Student: The target is a cupin type-2 domain-containing protein from Paenibacillus: MSSRKEKLAAHNYFEEIMELRDKQREQKKDADIIVRVKDLPLENNRHGLMQWYLHPNMDDTPINSEIIYVQHIPPGSKSGRQHHPGGKLLYFWRGRGHTVVDGESYPWVAGDILQLPLRRDGVVYQHFNDSDEDTAKIIAVEANFTQTLGVDKGSVFEEIENSPDFR

The starting nanobody, numbered sequentially, is: QVQLVQSGGGLVQAGGSLRLSCAASVRIESYDYMGWYRQAPGKQRELVADILSNGNTNYADSGKGRFTISRDNAKNTVYLQMNRLKPEDTAVYYCHAFFLNEDDTDAWGQGTQVTVSS

This is the structural model for those sequences.
């Protein structure tokens, strides 16, 4: 069994950084600068109905530092209830409703921003569309720490109640 | 301007069946989702069933196993087949669609009464 020193000596880590840069350059070579909504499928998942603009697993975008999705909440519906590590911005693009964060209700209208705070034990949140006539749309943005701190940022990431929109 | 025209509905005895139809004025391939809501007197409007543009369906618990949503893209029409109807299914039923490519428009049909007698 090789020592740690011997295993590491088998590498040229400078060249490995250059190779990583080359891979990243190749990924960007044909990437579109505009993410066009008409090209994005509406994904149904446990959190609801979502269109992903930027995701860590996409290899055809020029930027990987952000995770961005748009969530649709049909009239009278709600998102999943999620235990999240915090550090997420929610821009309420369309509609009206409220979001419960750690048991506290925060009403919102279009144009408002809600911040999921960084708390020791994460935060539990859920969005509610309070209109029985109009679809709500929420833009979510967070930094992509999946390759550094992990999806759960060393804390928590659980979907503890599915959206009723999940099929 | 998106228009949803409903047909079907009426009076039926408990245990009977009805089929509701909702015809759209635009191609239904351009919507994110279409579906059916209902509102009984004194109650909030509630989802009954919906169908995504990719064909995936969702059902509220109240009608699961008894109701079937379907679509016919050639006729631009979404259907709700309601079987084994119960008196508690009595409500006004509304067709709904959300059209992303039509300036994020929610469209609603005019409503149709469904009455289930014992």
């Amino acid at each position: 069994m090789s020592s740690r020193k011997e295993k590491l000596a088998a590498h040229n880590y400078f060249e490995e950084i250059m190779e990583l840069r080359d891979k990243q350059r190749e990924q960007k070579k044909d990437a579109d600068i505009i993410v066009r909504v008409k090209d994005l499928p509406l994904e149904n998942n446990r959190h609801g109905l979502m269109q992903w603009y930027l995701h860590p697993n996409m290899d055809d975008t020029p930027i990987n530092s952000e995770i961005i999705y748009v969530q649709h909440i049909p009239p009278g519906s709600k998102s999943g209830r999620q235990h999240h590590p915090g550090g997420k911005l929610l821009y309420f693009w369309r509609g009206r409703g409220h979001t419960v964060v750690d048991g506290e209700s925060y009403p919102w209208v279009a144009g408002d921003i809600l911040q999921l705070p960084l708390r020791r034990d994460g935060v539990v949140y859920q969005h509610f569309n309070d209109s029985d006539e109009d679809t709500a749309k929420i833009i979510a943005v967070e930094a992509n720490f999946t390759q550094t701190l992990g999806v759960d940022k060393g804390s928590v990431f659980e979907e503890i109640e599915n959206s009723p929109d999940f099929r | 301007q998106v228009q949803l025209v409903q047909s079907g509905g009426g009076l039926v005895q408990a245990g009977g069946s009805l089929r509701l139809s909702c015809a759209a004025s635009v191609r239904i391939e351009s919507y994110d989702y279409m579906g059916w809501y209902r509102q009984a007197p004194g109650k909030q409007r509630e989802l009954v069933a919906d169908i995504l543009s990719n064909g995936n369906t969702n059902y509220a618990d109240s009608g699961k196993g008894r109701f079937t949503i379907s679509r016919d893209n050639a006729k631009n029409t979404v259907y709700l087949q309601m079987n084994r109807l119960k008196p508690e299914d009595t409500a006004v039923y509304y067709c709904h669609a959300f059209f992303l490519n039509e300036d994020d428009t929610d469209a609603w049909g005019q409503g149709t009464q469904v009455t289930v007698s014992s």

Tutor: The structures and binding effects here, however plausible, are computed rather than measured.

Student: The first design changes binder Tyr31 to Ile and Leu100 to Gln. Tyr31 has no steady contact, while Leu100, in CDR3, rests against target Val37. Is the target held more firmly than by the starting design?

Tutor: Yes, more firmly, the predictions say, so both replacements carry forward into the incumbent. Gln100 hydrogen-bonds to target Gln51 and Lys137 and lies against His72, which binder Tyr33 and Phe98 now also reach. An amide plausibly suits these polar neighbours better than leucine does. Ile31 makes no steady contact, but the paired changes prevent assigning credit.

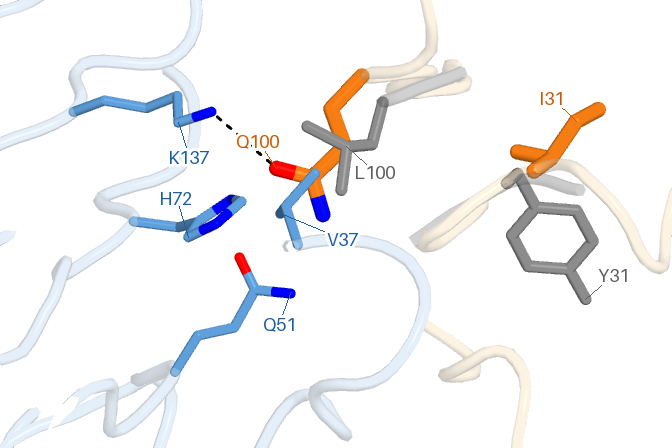
Tyr31 to Ile and Leu100 to Gln, with old side chains gray, new ones orange, and target Val37, Gln51, His72 and Lys137 blue. Throughout, dashed lines are the polar contacts of just the one model drawn; the text follows the consensus of the predictions, so the two can differ.

Student: Binder Leu52, in CDR2, nestles against target Leu49 and Arg167. Which binds more tightly, the Leu52 to Asp design or the incumbent?

Tutor: The incumbent, by a wide predicted margin. Asp52 forms a salt bridge with Arg167 but loses Leu49, and binder Tyr33 parts from target His72. The charge pair apparently cannot repay the lost hydrophobic contact.

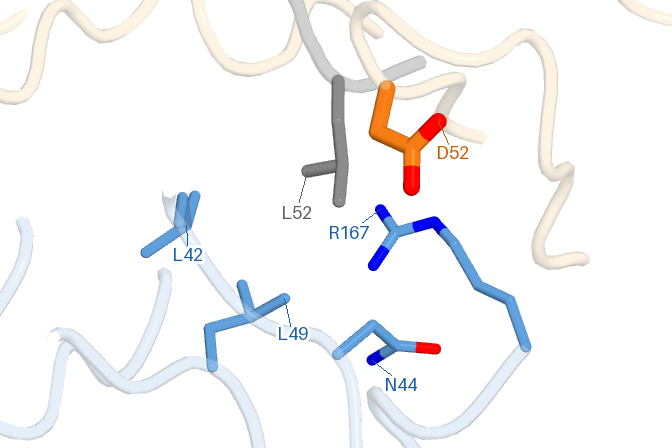
Leu52 to Asp, with target Leu42, Asn44, Leu49 and Arg167.

Student: Binder Thr105, in CDR3, only grazes target Arg94. Following Thr105 to Trp, how does binding compare?

Tutor: It is predicted to be far worse. Trp105 still only grazes Arg94, while binder Tyr33 trades target Leu42 and His72 for Leu49 and Pro74. The bulky ring may disturb how the loop sits, though its own contacts don't explain the loss.

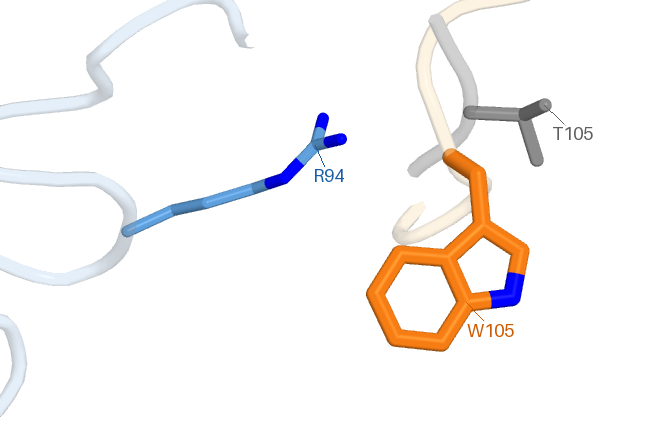
Thr105 to Trp, with target Arg94.

Student: Binder Asp106 forms a salt bridge with target Arg94, hydrogen-bonds to Thr135's side chain and backbone, and sits against the like-charged Asp134. Does Asp106 to Trp give a firmer hold?

Tutor: No, a much weaker one is expected. The binder shifts position, and Trp106 lies against target His72 and Thr135, hydrogen-bonding to His72. The salt bridge and the bonds to Thr135 are gone, which suggests they outweigh any repulsion from Asp134.

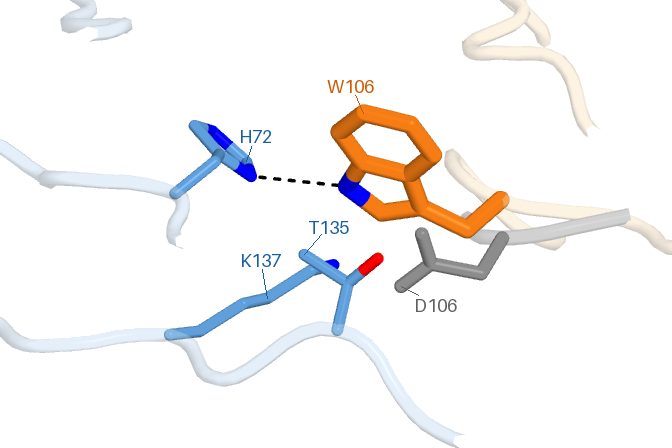
Asp106 to Trp, with the old binder laid onto the new pose, and target His72, Thr135 and Lys137.

Student: Binder Tyr33, in CDR1, touches target Leu42 and hydrogen-bonds to His72; Leu52 touches target Leu49 and Arg167. Which binds more tightly, the incumbent or a design with Tyr33 to Leu and Leu52 to Tyr?

Tutor: The incumbent is predicted to, by far. The variant has no reliable modelled placement, so its contacts can't be read. Ring and aliphatic chain may not be interchangeable here, but either replacement could be responsible.

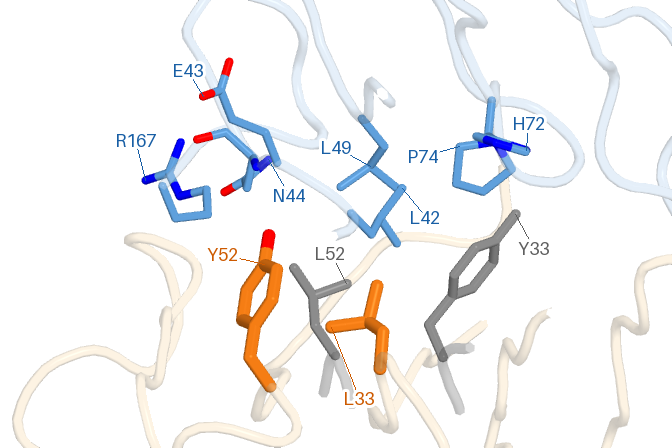
Tyr33 to Leu and Leu52 to Tyr, with target residues including Leu42, Leu49, His72 and Arg167.

Student: Binder Asn58, in CDR2, hydrogen-bonds to the backbone of target Pro164 and touches Asp165 and Arg167. How does binding compare after Asn58 to Asp?

Tutor: It comes out far worse in the predictions. Asp58 hydrogen-bonds to target Asn44 and the Arg167 backbone and touches Phe166, but the Pro164 bond disappears. Asparagine can donate a hydrogen bond to a backbone carbonyl and aspartate cannot, which probably matters here.

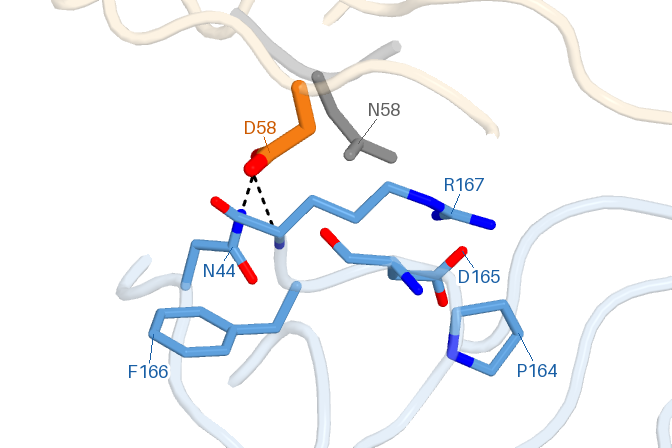
Asn58 to Asp, with target Asn44, Pro164, Asp165, Phe166 and Arg167.

Student: Does Tyr33 to His, at the binder position touching target Leu42 and His72, leave the target bound more firmly?

Tutor: No, much less firmly, as modelled. His33 makes no steady contact, and binder Leu52, Asn58 and Gln100 lose their links to target Leu49, Pro164 and Lys137, respectively. The smaller, more polar ring seems unable to span tyrosine's site.

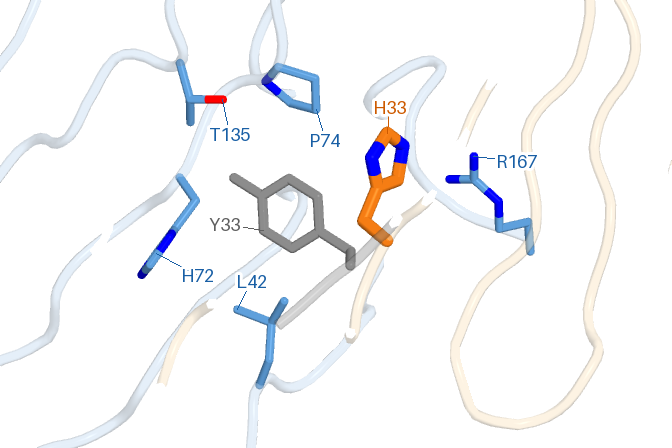
Tyr33 to His, with target Leu42, His72, Pro74, Thr135 and Arg167.

Student: Binder Leu52 lies against target Leu49 and Arg167, and Asn54 just brushes target Leu42. Between the incumbent and a design with Leu52 to Ser and Asn54 to Glu, which binds more tightly?

Tutor: The predictions strongly favor the incumbent, and leave the variant's position on the target uncertain. Losing leucine's hydrophobic surface would fit the aspartate result, although Glu54 could also contribute.

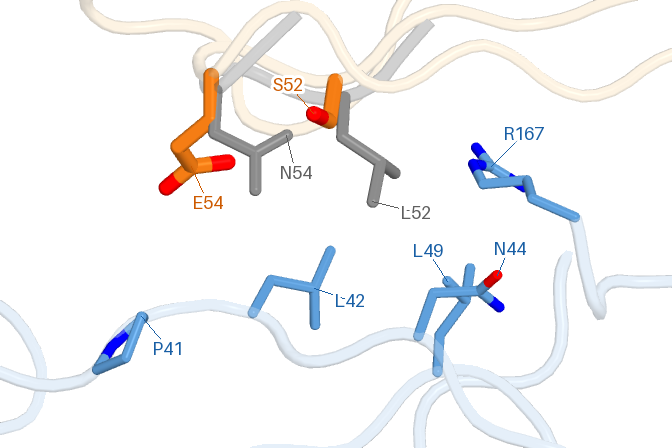
Leu52 to Ser and Asn54 to Glu, laid onto the earlier design's pose, with target residues including Leu42, Leu49 and Arg167.

Student: What happens to binding after Asn58 to Tyr, where the binder's amide bonds to the backbone of target Pro164?

Tutor: It is computed to be far worse. Tyr58 spreads across target Asn44, Asp165, Phe166 and Arg167, yet lacks the Pro164 bond, as aspartate did. That specific bond appears more valuable than broader contact.

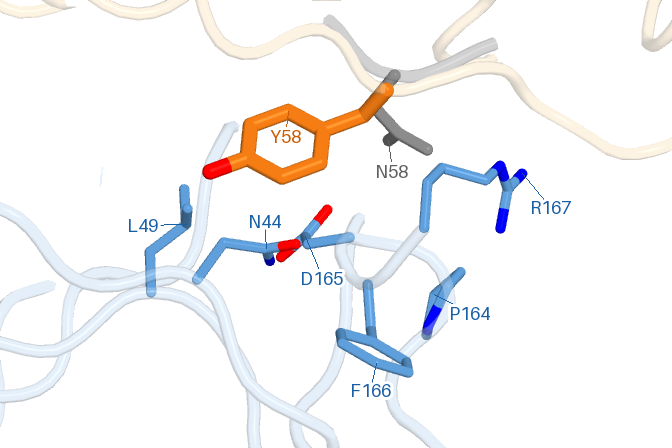
Asn58 to Tyr, with target Asn44, Leu49 and Pro164 through Arg167.

Student: Binder Asp104, in CDR3, forms a salt bridge with target Lys137 and a backbone hydrogen bond with Arg94; Leu52 meets target Leu49 and Arg167. Do Leu52 to Trp and Asp104 to Gln together strengthen the hold?

Tutor: No, the predicted hold is much weaker, with no dependable binding arrangement. Tryptophan may crowd leucine's site, and glutamine lacks the charge for a salt bridge, but their effects can't be separated.

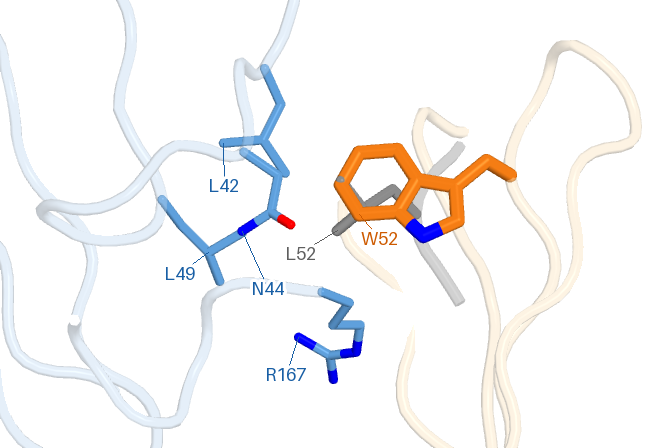
Leu52 to Trp, with target Leu42, Asn44, Leu49 and Arg167.

Student: Binder Phe98, in CDR3, lies against target His72, Thr135 and Lys137, while Tyr33 meets Leu42 and His72. Which binds more tightly, the design with Tyr33 to Ser and Phe98 to Met, or the incumbent?

Tutor: The incumbent, by a large computed margin. Ser33 has no steady contact, Met98 keeps only His72 and Thr135, and binder Gln100 loses its bonds to target Gln51 and Lys137. Removing both rings probably leaves this surface poorly filled, though neither replacement can be blamed alone.

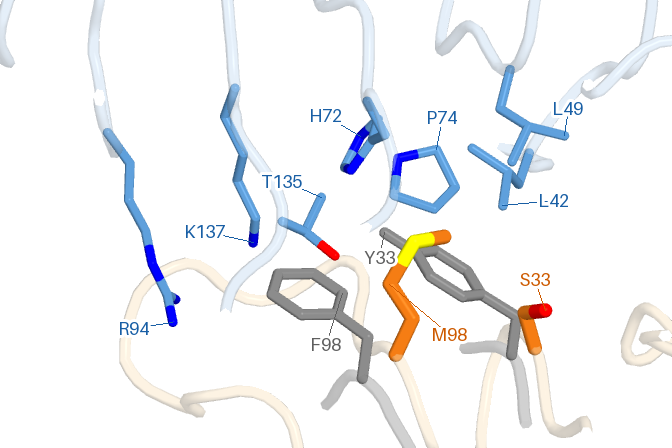
Tyr33 to Ser and Phe98 to Met, with target residues including Leu42, His72, Thr135 and Lys137.

Student: With Thr105 to Glu, at the binder position grazing target Arg94, how does binding compare?

Tutor: It is predicted to be comparable, so the incumbent stays. Glu105 also only grazes Arg94, forming no salt bridge. Elsewhere, binder Thr57 gains a backbone bond to target Arg167, and Asp104 loses some contact with Lys137. Position 105 seems to tolerate a flexible polar chain better than a bulky ring.

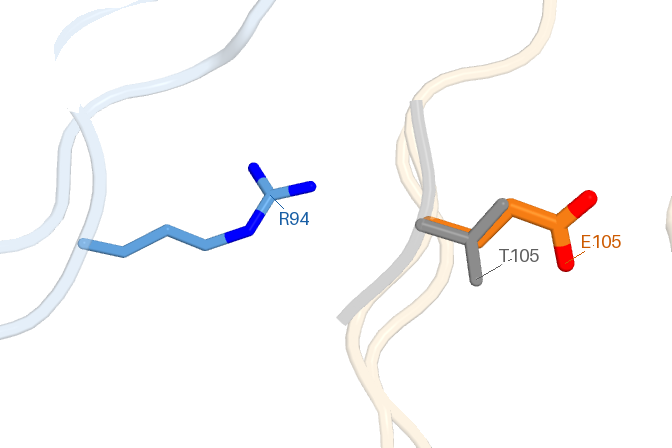
Thr105 to Glu, with target Arg94.

Student: Binder Thr57, in CDR2, makes only glancing contact with target Arg167. Does Thr57 to Tyr bind the target more firmly?

Tutor: No, less firmly in the predictions. Tyr57 finds no steady contact. Threonine may better support the local backbone shape, but the contacts offer little explanation.

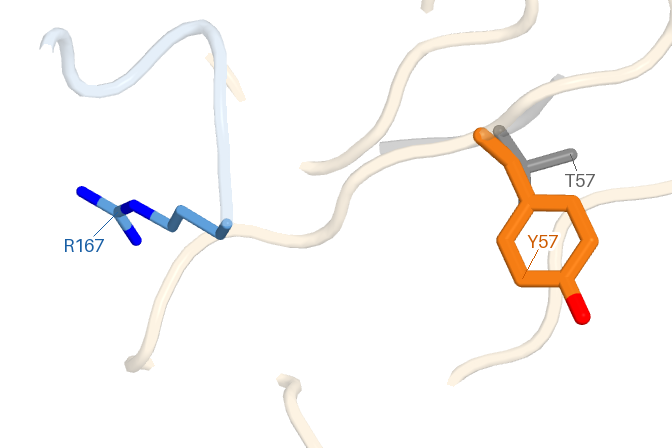
Thr57 to Tyr, with target Arg167.

Student: Binder Phe98 covers target His72, Thr135 and Lys137. Which is the tighter binder, the Phe98 to Val design or the incumbent?

Tutor: The incumbent is expected to be much tighter. Val98 scarcely reaches Thr135, binder Tyr33 loses target His72, and Gln100 loses its bond to target Gln51. The ring likely both fills this space and steadies its neighbours.

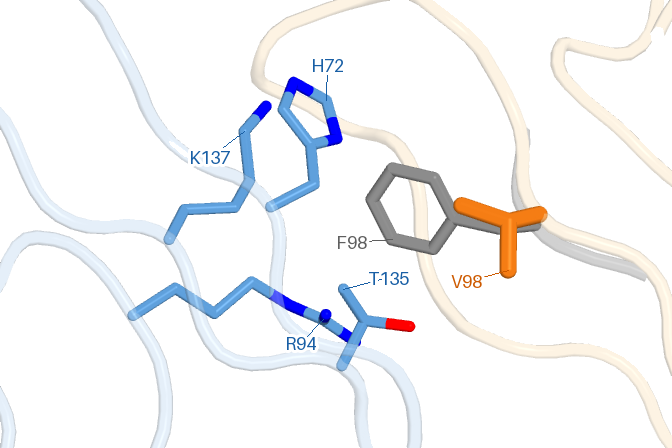
Phe98 to Val, with target His72, Arg94, Thr135 and Lys137.

Student: Binder Asn56, in CDR2, lightly brushes target Arg167. Following Asn56 to Ser, how does binding compare?

Tutor: It is predicted to be better, and this design becomes the incumbent. Ser56 settles against Arg167, and binder Thr57 gains a backbone hydrogen bond to it. The smaller side chain may let the loop approach more closely. That bond also appeared with Glu105 without a gain, so it may not be the whole explanation.

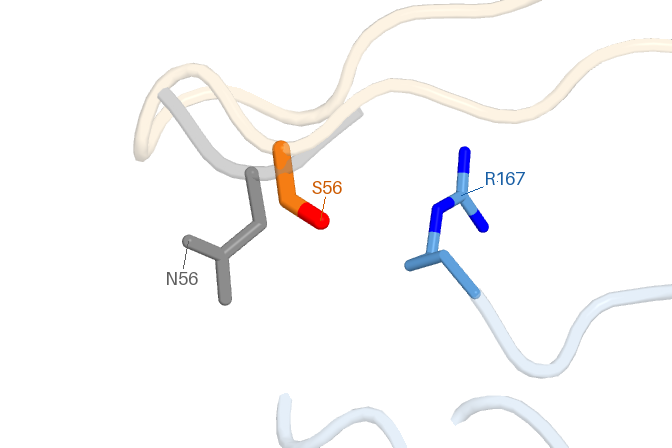
Asn56 to Ser, with target Arg167.

Student: Binder Tyr33 now touches target Leu42, His72 and Pro74, hydrogen-bonding to His72. Does Tyr33 to Phe hold the target more firmly than the new incumbent?

Tutor: No, less firmly, as computed. Phe33 keeps Pro74 but trades Leu42 and His72 for Leu49 and Thr135. Binder Asp50 also loses its salt bridge with target Arg167. Tyrosine's hydroxyl probably anchors the ring toward His72.

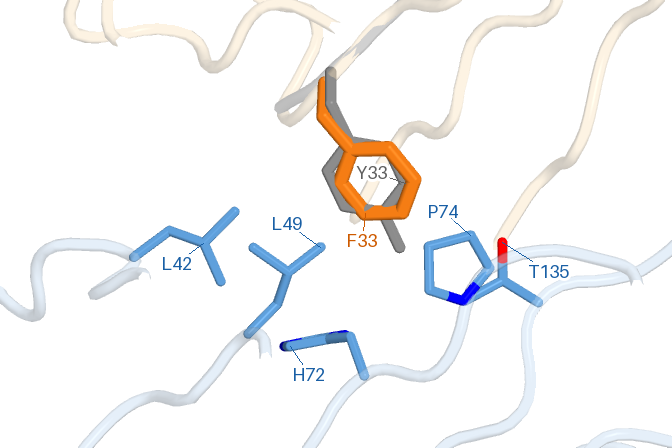
Tyr33 to Phe, with target Leu42, Leu49, His72, Pro74 and Thr135.

Student: Binder Phe99, in CDR3, has no steady target contact. Which binds more tightly, the Phe99 to Lys design or the incumbent?

Tutor: The incumbent, by a wide modelled margin. Lys99 has no steady contact either, but binder Tyr33 loses target Leu42 and His72. Phe99 may support the loop's shape, though direct contacts don't account for the result.

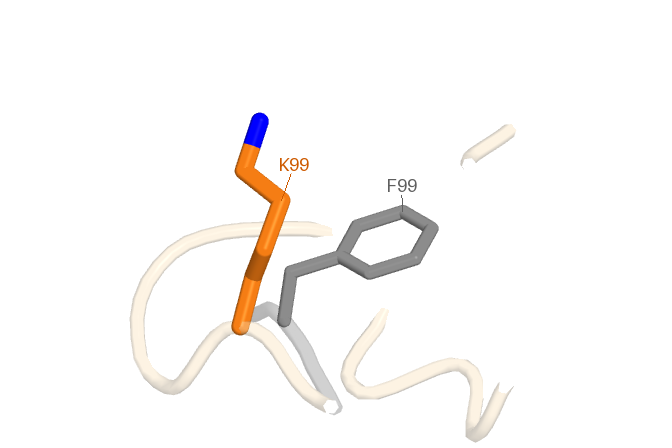
Phe99 to Lys, with no target residue close enough to be drawn.

Student: Binder Tyr33 meets target Leu42, His72 and Pro74, while Glu102, in CDR3, has no steady contact. After Tyr33 to Phe with Glu102 to Asp, how does binding compare?

Tutor: It is predicted to be worse. Phe33 touches target Leu42, Leu49, Pro74 and Thr135 but misses His72, and binder Asp50 again loses its bridge to target Arg167. Asp102 makes no steady contact. This resembles Phe33 alone, pointing again to the missing hydroxyl.

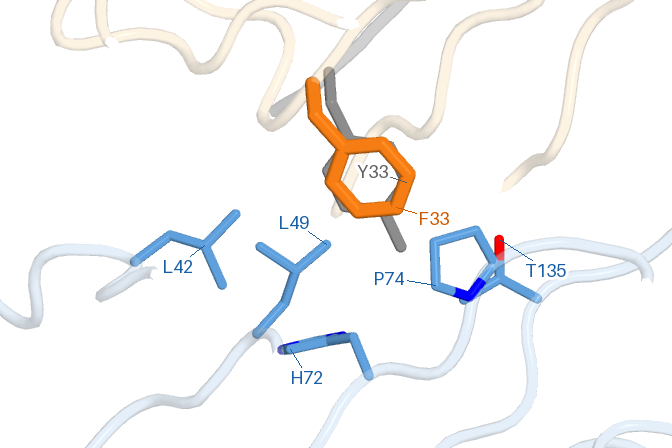
Tyr33 to Phe, with target Leu42, Leu49, His72, Pro74 and Thr135.

Student: Which design is best overall?

Tutor: The one carrying Tyr31 to Ile, Asn56 to Ser and Leu100 to Gln. It is predicted to bind far better than the start, with a confidently modelled interface.

Its sequence is: QVQLVQSGGGLVQAGGSLRLSCAASVRIESIDYMGWYRQAPGKQRELVADILSNGSTNYADSGKGRFTISRDNAKNTVYLQMNRLKPEDTAVYYCHAFFQNEDDTDAWGQGTQVTVSS

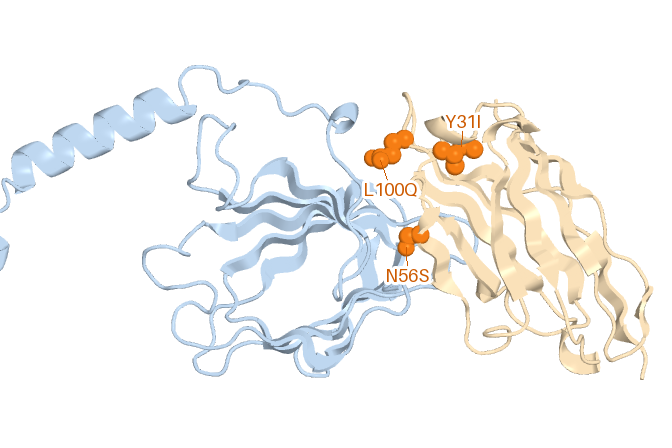
The whole final complex, with the target pale blue, the binder pale orange, and side chains that differ from the start as orange spheres.

Student: What does this target want from a binder?

Tutor: Around target His72, the predictions favor tyrosine at binder position 33, for its ring and hydroxyl, and phenylalanine at 98. Glutamine at 100 reaches target Gln51 and Lys137, though its benefit was seen only alongside Ile31.

Near target Arg167, they favor hydrophobic leucine at binder position 52, small serine at 56, threonine at 57, and asparagine at 58 to bond with the target's Pro164 backbone.

Binder Asp50, Asp104 and Asp106 pair with target Arg167, Lys137 and Arg94, respectively, with the clearest evidence for keeping Asp106. Binder Tyr37, His96 and Trp108 surround target Pro75, but remain untested.

The predictions argue against shrinking the rings at 33 and 98, putting aspartate at 52 or 58, or adding bulky aromatics at 57, 58, 105 or 106. They also favor keeping Phe99, even though it has no steady contact with the target.